A glutamate in a short loop between helices sits at the center of this site on the target, integrase, where both chains of an antibody Fv meet it.

Target sequence: MSNQVALARLGLEIAKMRKSCTPVPDRTFVMGMIEMAEFAEIIDTRTANRYRDALDAKFVERNTHLKGVSA

Starting Fv: VH: EVQLLESGGGLVQPGGSLRLSCAASGFTFRTLPASWVRQAPGKGLEWVSSILIDPNDKYYADSVKGRFTISRDNSKNTLYLQMNSLRAEDTAVYYCARKYVKRSGGIIFETVWGQGTTVTVSS VL: QAVLTQPASLSASPGASASLTCTLRSGLSVGDHSIYWYQQKPGSPPQYLLRYLSDKRKQQGSGVPSRFSGSKDASANAGILLISGLQSEDEADYYCMIWHNNGHVFGGGTKLTVL

The predicted pose of the binder on its target:
Amino acid sequence: MSNQVALARLGLEIAKMRKSCTPVPDRTFVMGMIEMAEFAEIIDTRTANRYRDALDAKFVERNTHLKGVSA
Amino acid sequence: EVQLLESGGGLVQPGGSLRLSCAASGFTFRTLPASWVRQAPGKGLEWVSSILIDPNDKYYADSVKGRFTISRDNSKNTLYLQMNSLRAEDTAVYYCARKYVKRSGGIIFETVWGQGTTVTVSS
Amino acid sequence: QAVLTQPASLSASPGASASLTCTLRSGLSVGDHSIYWYQQKPGSPPQYLLRYLSDKRKQQGSGVPSRFSGSKDASANAGILLISGLQSEDEADYYCMIWHNNGHVFGGGTKLTVL
Repeated sequence: MSNQVALARLGLEIAKMRKSCTPVPDRTFVMGMIEMAEFAEIIDTRTANRYRDALDAKFVERNTHLKGVSA
Repeated sequence: EVQLLESGGGLVQPGGSLRLSCAASGFTFRTLPASWVRQAPGKGLEWVSSILIDPNDKYYADSVKGRFTISRDNSKNTLYLQMNSLRAEDTAVYYCARKYVKRSGGIIFETVWGQGTTVTVSS
Repeated sequence: QAVLTQPASLSASPGASASLTCTLRSGLSVGDHSIYWYQQKPGSPPQYLLRYLSDKRKQQGSGVPSRFSGSKDASANAGILLISGLQSEDEADYYCMIWHNNGHVFGGGTKLTVL
């Protein structure tokens, strides 16, 4: 599987956070994907950090939304 | 129990060629990035070359570009370094190093090193 | 200019602590790089010790004692390997490494002497 397919999958999984019903385990899963991609040298550390920041931003948005809905 | 074993070192005259091999055993993934790192007598570590998970992604230190070629045979779980146009400054112990995923209370990402093979370039 | 700079040598007493630095050249930021540390004893291949990106993203190598730890000094643009409770077997060469420009870049190494 090419590096471009792996990168596209990673971007898709981060985007899915917007509608996640289980954001905590989903964030953990995607964080593991980022770490493996960096380890396999598919992405460099700067790129991995950019993905981490994007993931955390989506997680905070989703988690805040779910708390507001349950309140 | 993961192991890397280098071979193919020896004494060679300047301008000569050698092919180094690195046989791997006990690894979960055969396509993870692998590298050659050398150490001249009394000197520090110098990265030589890497081959990544995509085998077309090959990278070389400037000091060896055009002279050395890294390759991998996944069916034999073996990494190679073809060294041509050897120079005295290529004299070193050559280590192979390979990325490895280990389970030990969790997932650990490590680099495993072989014992090294000695290349001496001398007239 | 070297990409990574390490002091050539460092001495410390048994039981004390040693702080080994790995300084990135100007134009690179230590915050952007995972710093890998390796130990090499005379006559032996290097061995992986640990990697450090941040307190939340770090990993000790398998079997590496907890007295080895990583950190960063952002004001010095440096990665740090701390060895506490020094033992005679800690006498070795220590190398830092980063992934830079699609290659691996090693520091020159620090020879640690335990007196």

All structures and binding effects here are computed predictions, not experimental findings. Numbering runs sequentially along each chain. Antibody residues are marked heavy or light, and all others belong to the target. Each step mutates the template, the best design so far.

## Step 1: Light 99

Q: Light Trp99 in CDR-L3 rests against Glu41, Ile43 and Asp44. Should I worry that p.Trp99Arg might wreck binding?

A: No, it is predicted to enhance it. Arginine forms a salt bridge with Glu41 and hydrogen bonds to the backbone of Glu41 and Ile43. In this template, a positive hydrogen-bond donor seems to suit the acidic loop. The mutation is kept.

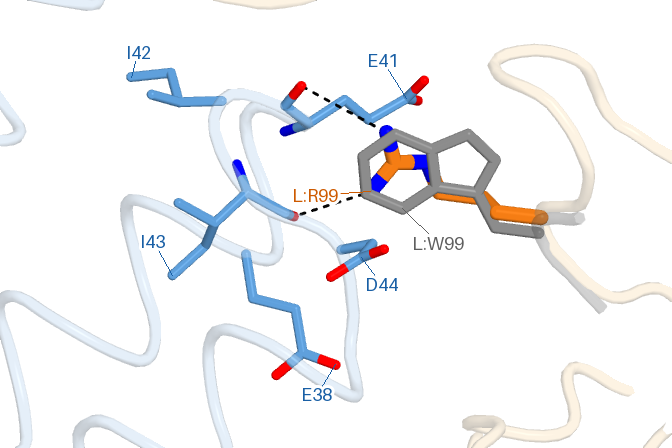
Light p.Trp99Arg beside target Glu41, Ile43 and Asp44, with the old side chain gray, the new one orange and target residues blue. Dashes in these pictures mark polar contacts in a single prediction; only those that persist from model to model count as bonds in the text.

## Step 2: Light 53 and 99

Q: Light Leu53 in CDR-L2 touches Thr45, and light Arg99 pairs with Glu41. If we introduce light p.Leu53Tyr and p.Arg99Ser, should we expect improvement?

A: No, expect a decline. Tyrosine keeps Thr45 and hydrogen bonds to Asn49, but serine makes no lasting contact. Light Ser34 loses its bond to Glu38, and light Arg57 trades Glu35 for Glu38 and Asn49. Either mutation could be responsible, and neither is kept.

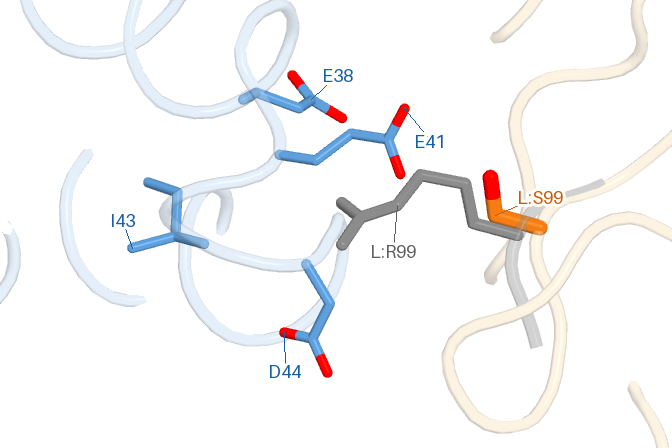
Light p.Arg99Ser beside target Glu38, Glu41 and Ile43.

## Step 3: Light 53

Q: Is light p.Leu53Tyr alone, replacing the leucine against Thr45, an upgrade over the template?

A: No, it is a predicted downgrade. Tyrosine again reaches Asn49, while light Ser34 loses its hydrogen bond to Glu38 and light Arg57 its salt bridge to Glu35. The larger ring probably unsettles its neighbors, costing more than the new bond repays. Leucine stays.

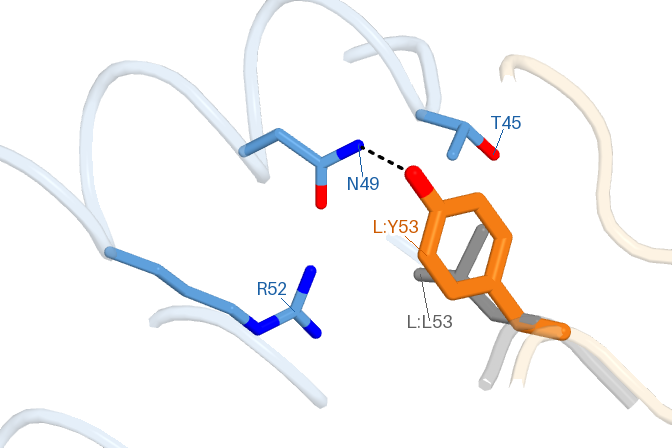
Light p.Leu53Tyr beside target Thr45, Asn49 and Arg52.

## Step 4: Heavy 33, light 99

Q: Heavy Pro33 in CDR-H1 lies against Ala40 and Glu41, while light Arg99 holds Glu41 and the loop backbone. Does the antibody bind better with heavy p.Pro33Ser and light p.Arg99Lys?

A: No, it is predicted to bind far worse, so the template stands. The complex cannot be placed reliably, leaving no contacts to explain why. Serine offers less nonpolar surface and lysine fewer hydrogen-bond donors, so either might contribute.

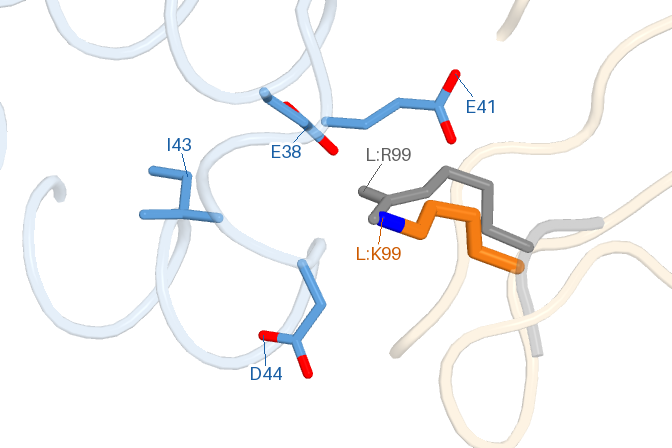
Light p.Arg99Lys beside target Glu38, Glu41 and Ile43.

## Step 5: Heavy 33, light 34

Q: Heavy Pro33 touches Ala40 and Glu41, and light Ser34 in CDR-L1 hydrogen bonds to Glu38. What is the likely effect of heavy p.Pro33Val with light p.Ser34Lys?

A: A gain in binding is predicted, and both enter the template. Valine keeps proline's partners, while lysine forms salt bridges with Glu35 and Glu38 despite nearby target Arg52. Heavy Leu32 gains Ala40, and light Arg51 meets Phe39 as heavy Val101 leaves it. Charge pairing plausibly helps, though neither mutation is tested alone here.

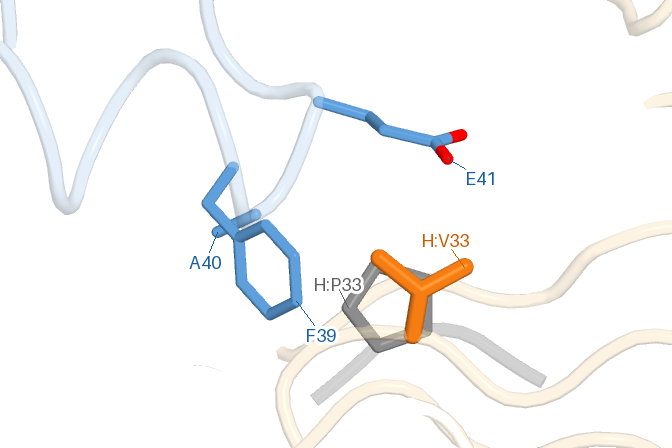
Heavy p.Pro33Val beside target Phe39, Ala40 and Glu41.

## Step 6: Heavy 99, light 53

Q: Heavy Lys99 in CDR-H3 pairs with Glu41, leans on Phe39 and hydrogen bonds to its backbone. Light Leu53 touches Thr45. At your best estimate, do heavy p.Lys99Ile and light p.Leu53Arg strengthen, weaken or preserve binding?

A: They weaken it greatly, by this prediction, and are dropped. No dependable arrangement emerges to show why. Isoleucine cannot supply lysine's polar bonds, but the arginine may also be at fault.

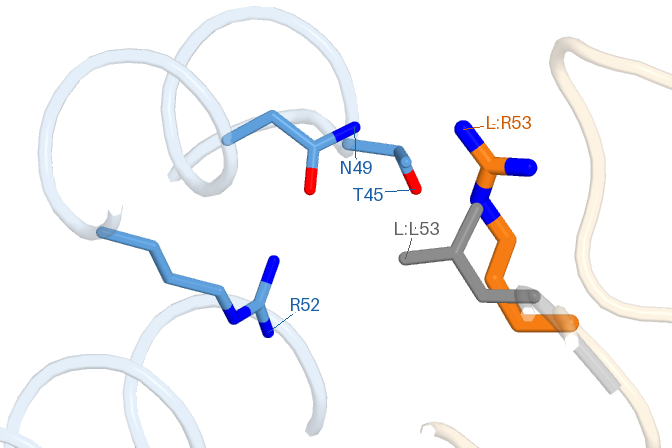
Light p.Leu53Arg beside target Thr45, Asn49 and Arg52.

## Step 7: Heavy 52 and 111

Q: Heavy Leu52 in CDR-H2 rests on Glu41, and heavy Thr111 in CDR-H3 grazes Phe39. Should I fear that heavy p.Leu52Arg and p.Thr111Ile will ruin binding?

A: No, they are expected to enhance it, and both are kept. Arginine adds a salt bridge to Glu41 and a hydrogen bond to its backbone, while isoleucine settles against Phe39. Heavy Asp57 also bonds to Asn3, and light Arg99 to the Glu38 backbone. Matching charge to the acid and hydrocarbon to the ring may both help.

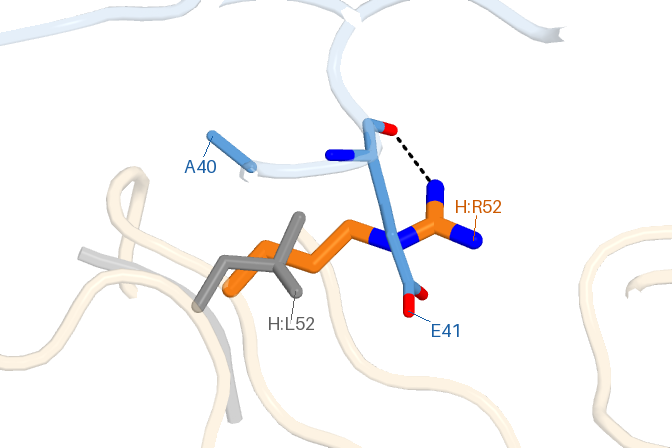
Heavy p.Leu52Arg beside target Ala40 and Glu41.

## Step 8: Heavy 32, light 53

Q: Heavy Leu32 in CDR-H1 covers Phe39 and Ala40, and light Leu53 meets Thr45. Should we expect improvement from heavy p.Leu32Asp with light p.Leu53Phe?

A: No, expect a steep decline. Phenylalanine retains Thr45, but aspartate finds no stable partner, and heavy Arg52 loses its backbone bond to Glu41. A carboxylate probably suits this nonpolar patch poorly, though the added ring may share the blame. Both are discarded.

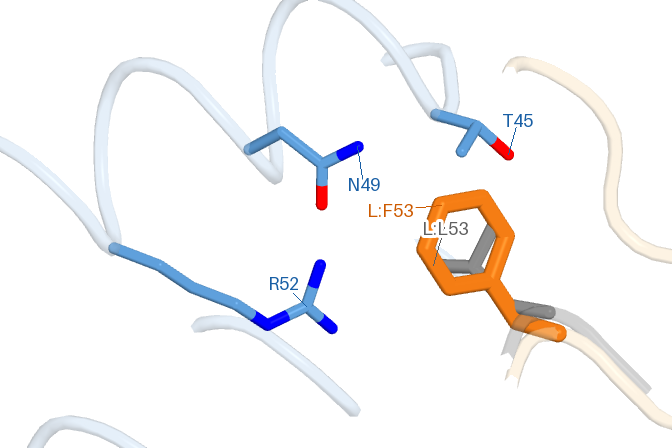
Light p.Leu53Phe beside target Thr45, Asn49 and Arg52.

## Step 9: Heavy 54, light 57

Q: Heavy Asp54 in CDR-H2 brushes the target's N-terminus, and light Arg57 in CDR-L2 sits near the like charge of target Arg52. Is heavy p.Asp54Glu with light p.Arg57Gln an upgrade?

A: No, it is a predicted sideways move. Glutamine hydrogen bonds to target Arg52, while glutamate only skims Met1 and Ile42. Any relief of repulsion may be offset as heavy Arg52 loses its salt bridge and heavy Asp57 its bond to Asn3. The template stands.

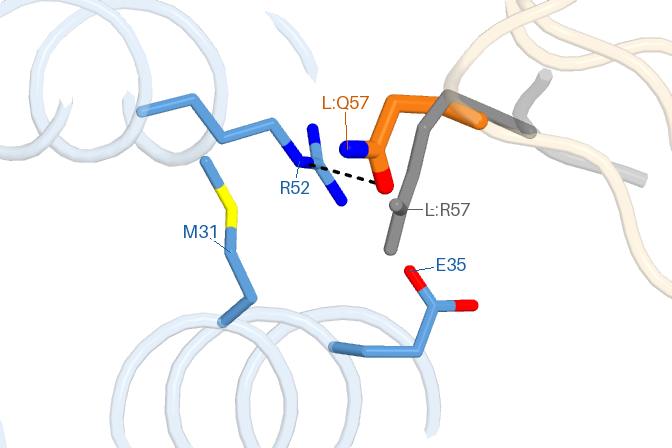
Light p.Arg57Gln beside target Met31, Glu35 and Arg52.

## Step 10: Heavy 33, light 53

Q: Heavy Val33 contacts Ala40 and Glu41, and light Leu53 contacts Thr45. Is binding better with heavy p.Val33Pro and light p.Leu53Asn?

A: No, it is computed to be worse. Proline keeps valine's partners, and asparagine exchanges Thr45 for a hydrogen bond to Asn49. Heavy Leu32 and heavy Ile111 come off Phe39, and heavy Arg52 loses its backbone bond. That loosening may explain the decline, whichever mutation causes it. Neither is kept.

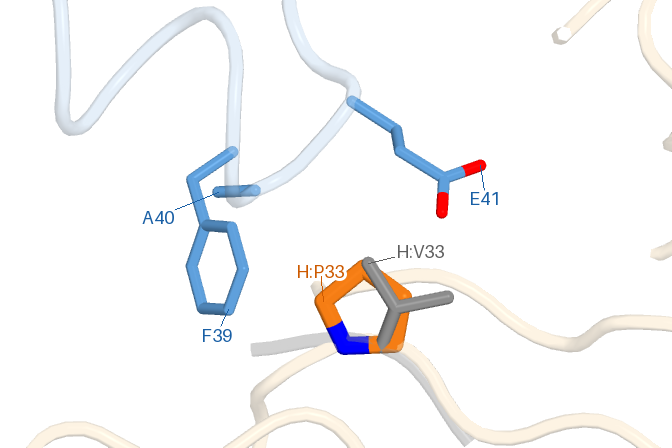
Heavy p.Val33Pro beside target Phe39, Ala40 and Glu41.

## Step 11: Heavy 30 and 52

Q: Heavy Arg30 in CDR-H1 has no consistent target partner, whereas heavy Arg52 pairs with Glu41. What is the likely effect of heavy p.Arg30Tyr and p.Arg52Phe?

A: A loss in binding is predicted, so both are dropped. Tyrosine is likewise unengaged. Phenylalanine touches Glu41 without arginine's polar bonds, and light Arg99 releases the Glu38 backbone. Those missing bonds are the likelier cause, although the mutations are not separated.

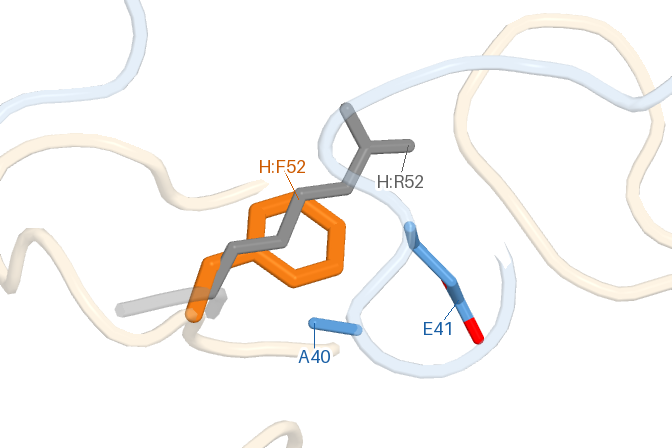
Heavy p.Arg52Phe beside target Ala40 and Glu41.

## Step 12: Heavy 32 and 109

Q: Heavy Leu32 touches Phe39 and Ala40, and heavy Phe109 in CDR-H3 lies along Glu35, Met36 and Phe39. Would you estimate that heavy p.Leu32Phe and p.Phe109Tyr strengthen, weaken or preserve binding?

A: They preserve it, by this prediction. Both positions keep their partners, and heavy Phe32 adds Met36. The patch apparently accommodates extra bulk without rewarding it. The template is unchanged.

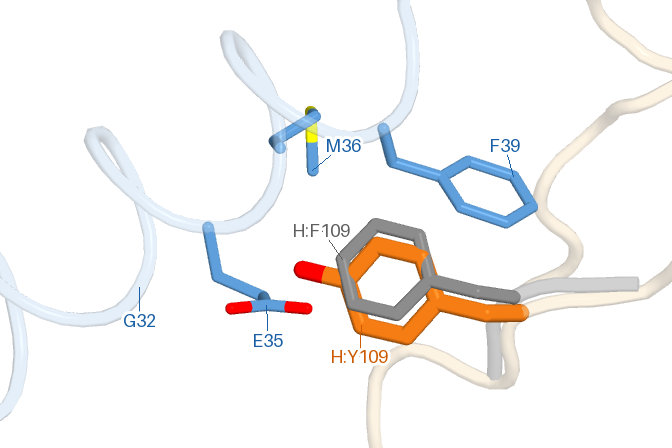
Heavy p.Phe109Tyr beside target Glu35, Met36 and Phe39.

## Step 13: Heavy 99

Q: Heavy Lys99 bonds to Glu41 and the Phe39 backbone. Should I worry that p.Lys99Phe might damage binding?

A: Yes, binding is predicted to worsen. The ring touches Phe39 but makes neither polar bond. Heavy Arg52 also loses its backbone bond, and light His104 its packing against Glu41. Nonpolar contact alone seems insufficient here, and lysine stays.

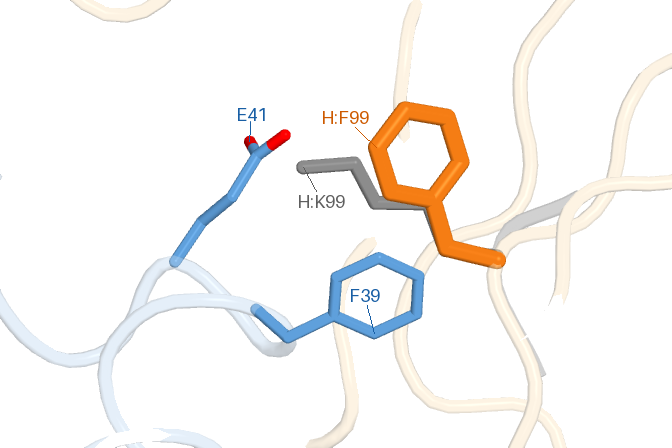
Heavy p.Lys99Phe beside target Phe39 and Glu41.

## Step 14: Heavy 109

Q: Heavy Phe109 rests on Glu35, Met36 and Phe39. If we introduce p.Phe109Leu, should the antibody improve?

A: No, expect no meaningful change. Leucine reaches the same residues, suggesting that nonpolar surface matters here more than aromaticity. The template keeps phenylalanine.

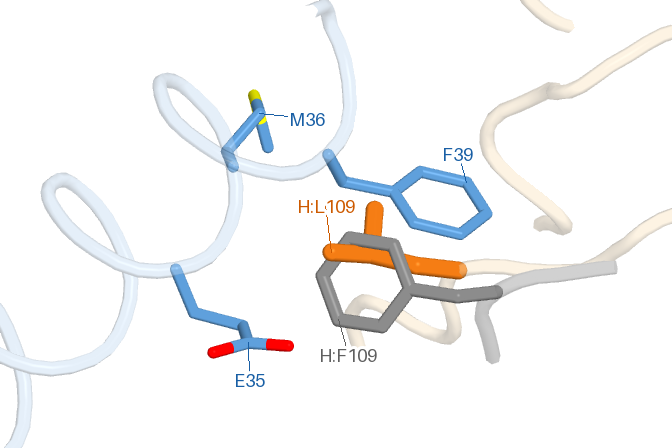
Heavy p.Phe109Leu beside target Glu35, Met36 and Phe39.

## Step 15: Heavy 30, light 99

Q: Heavy Arg30 makes no lasting contact, while light Arg99 pairs with Glu41 and bonds to the backbone of Glu38, Glu41 and Ile43. Is heavy p.Arg30Ser with light p.Arg99Trp an upgrade?

A: No, the prediction is a sideways move, and neither is kept. Serine stays unengaged, tryptophan lies against Glu41, Ile43 and Asp44, and heavy Arg52 loses its backbone bond. The contacts do not readily explain the tie. Perhaps light Arg99 matters less once heavy Arg52 also pairs with Glu41, or the serine compensates.

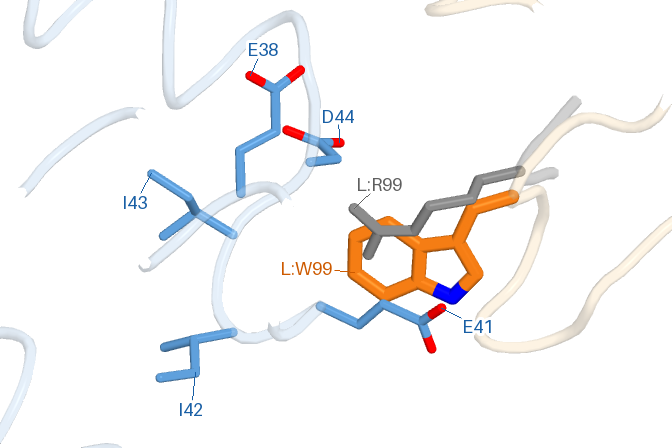
Light p.Arg99Trp beside target Glu41, Ile43 and Asp44.

## The resulting design

The best design comes from step 7 and carries heavy p.Pro33Val, p.Leu52Arg and p.Thr111Ile with light p.Ser34Lys and p.Trp99Arg. It is predicted to bind far better than the start, with moderate confidence in the modelled interface.

Final Fv: VH: EVQLLESGGGLVQPGGSLRLSCAASGFTFRTLVASWVRQAPGKGLEWVSSIRIDPNDKYYADSVKGRFTISRDNSKNTLYLQMNSLRAEDTAVYYCARKYVKRSGGIIFEIVWGQGTTVTVSS VL: QAVLTQPASLSASPGASASLTCTLRSGLSVGDHKIYWYQQKPGSPPQYLLRYLSDKRKQQGSGVPSRFSGSKDASANAGILLISGLQSEDEADYYCMIRHNNGHVFGGGTKLTVL

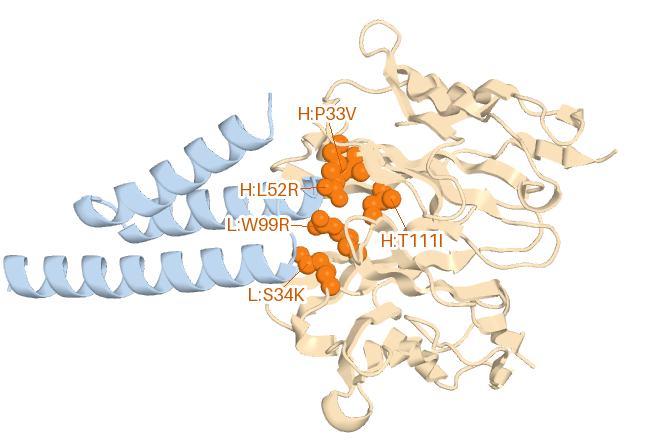
The final complex, with the target pale blue, the antibody pale orange and side chains that differ from the start as orange spheres.

## What this target wants

The predictions favor positive hydrogen-bond donors around Glu41 and the nearby backbone: heavy Lys99, heavy Arg52 and light Arg99, although tryptophan appears tolerable at light 99 in the later template. Light Lys34 and light Arg51 extend the charge pairing to the helix bearing Glu35 and Glu38.

Around Met36, Phe39 and Ala40, they favor nonpolar side chains at heavy 32, 33, 109 and 111, with latitude in size at heavy 32 and 109. Leucine remains the preferred choice at light 53, against Thr45, though only tyrosine is tested there alone.

They argue against replacing the heavy-chain charges at Glu41 with hydrophobic residues, putting an acid beside Phe39, or gaining a peripheral hydrogen bond at the expense of central contacts.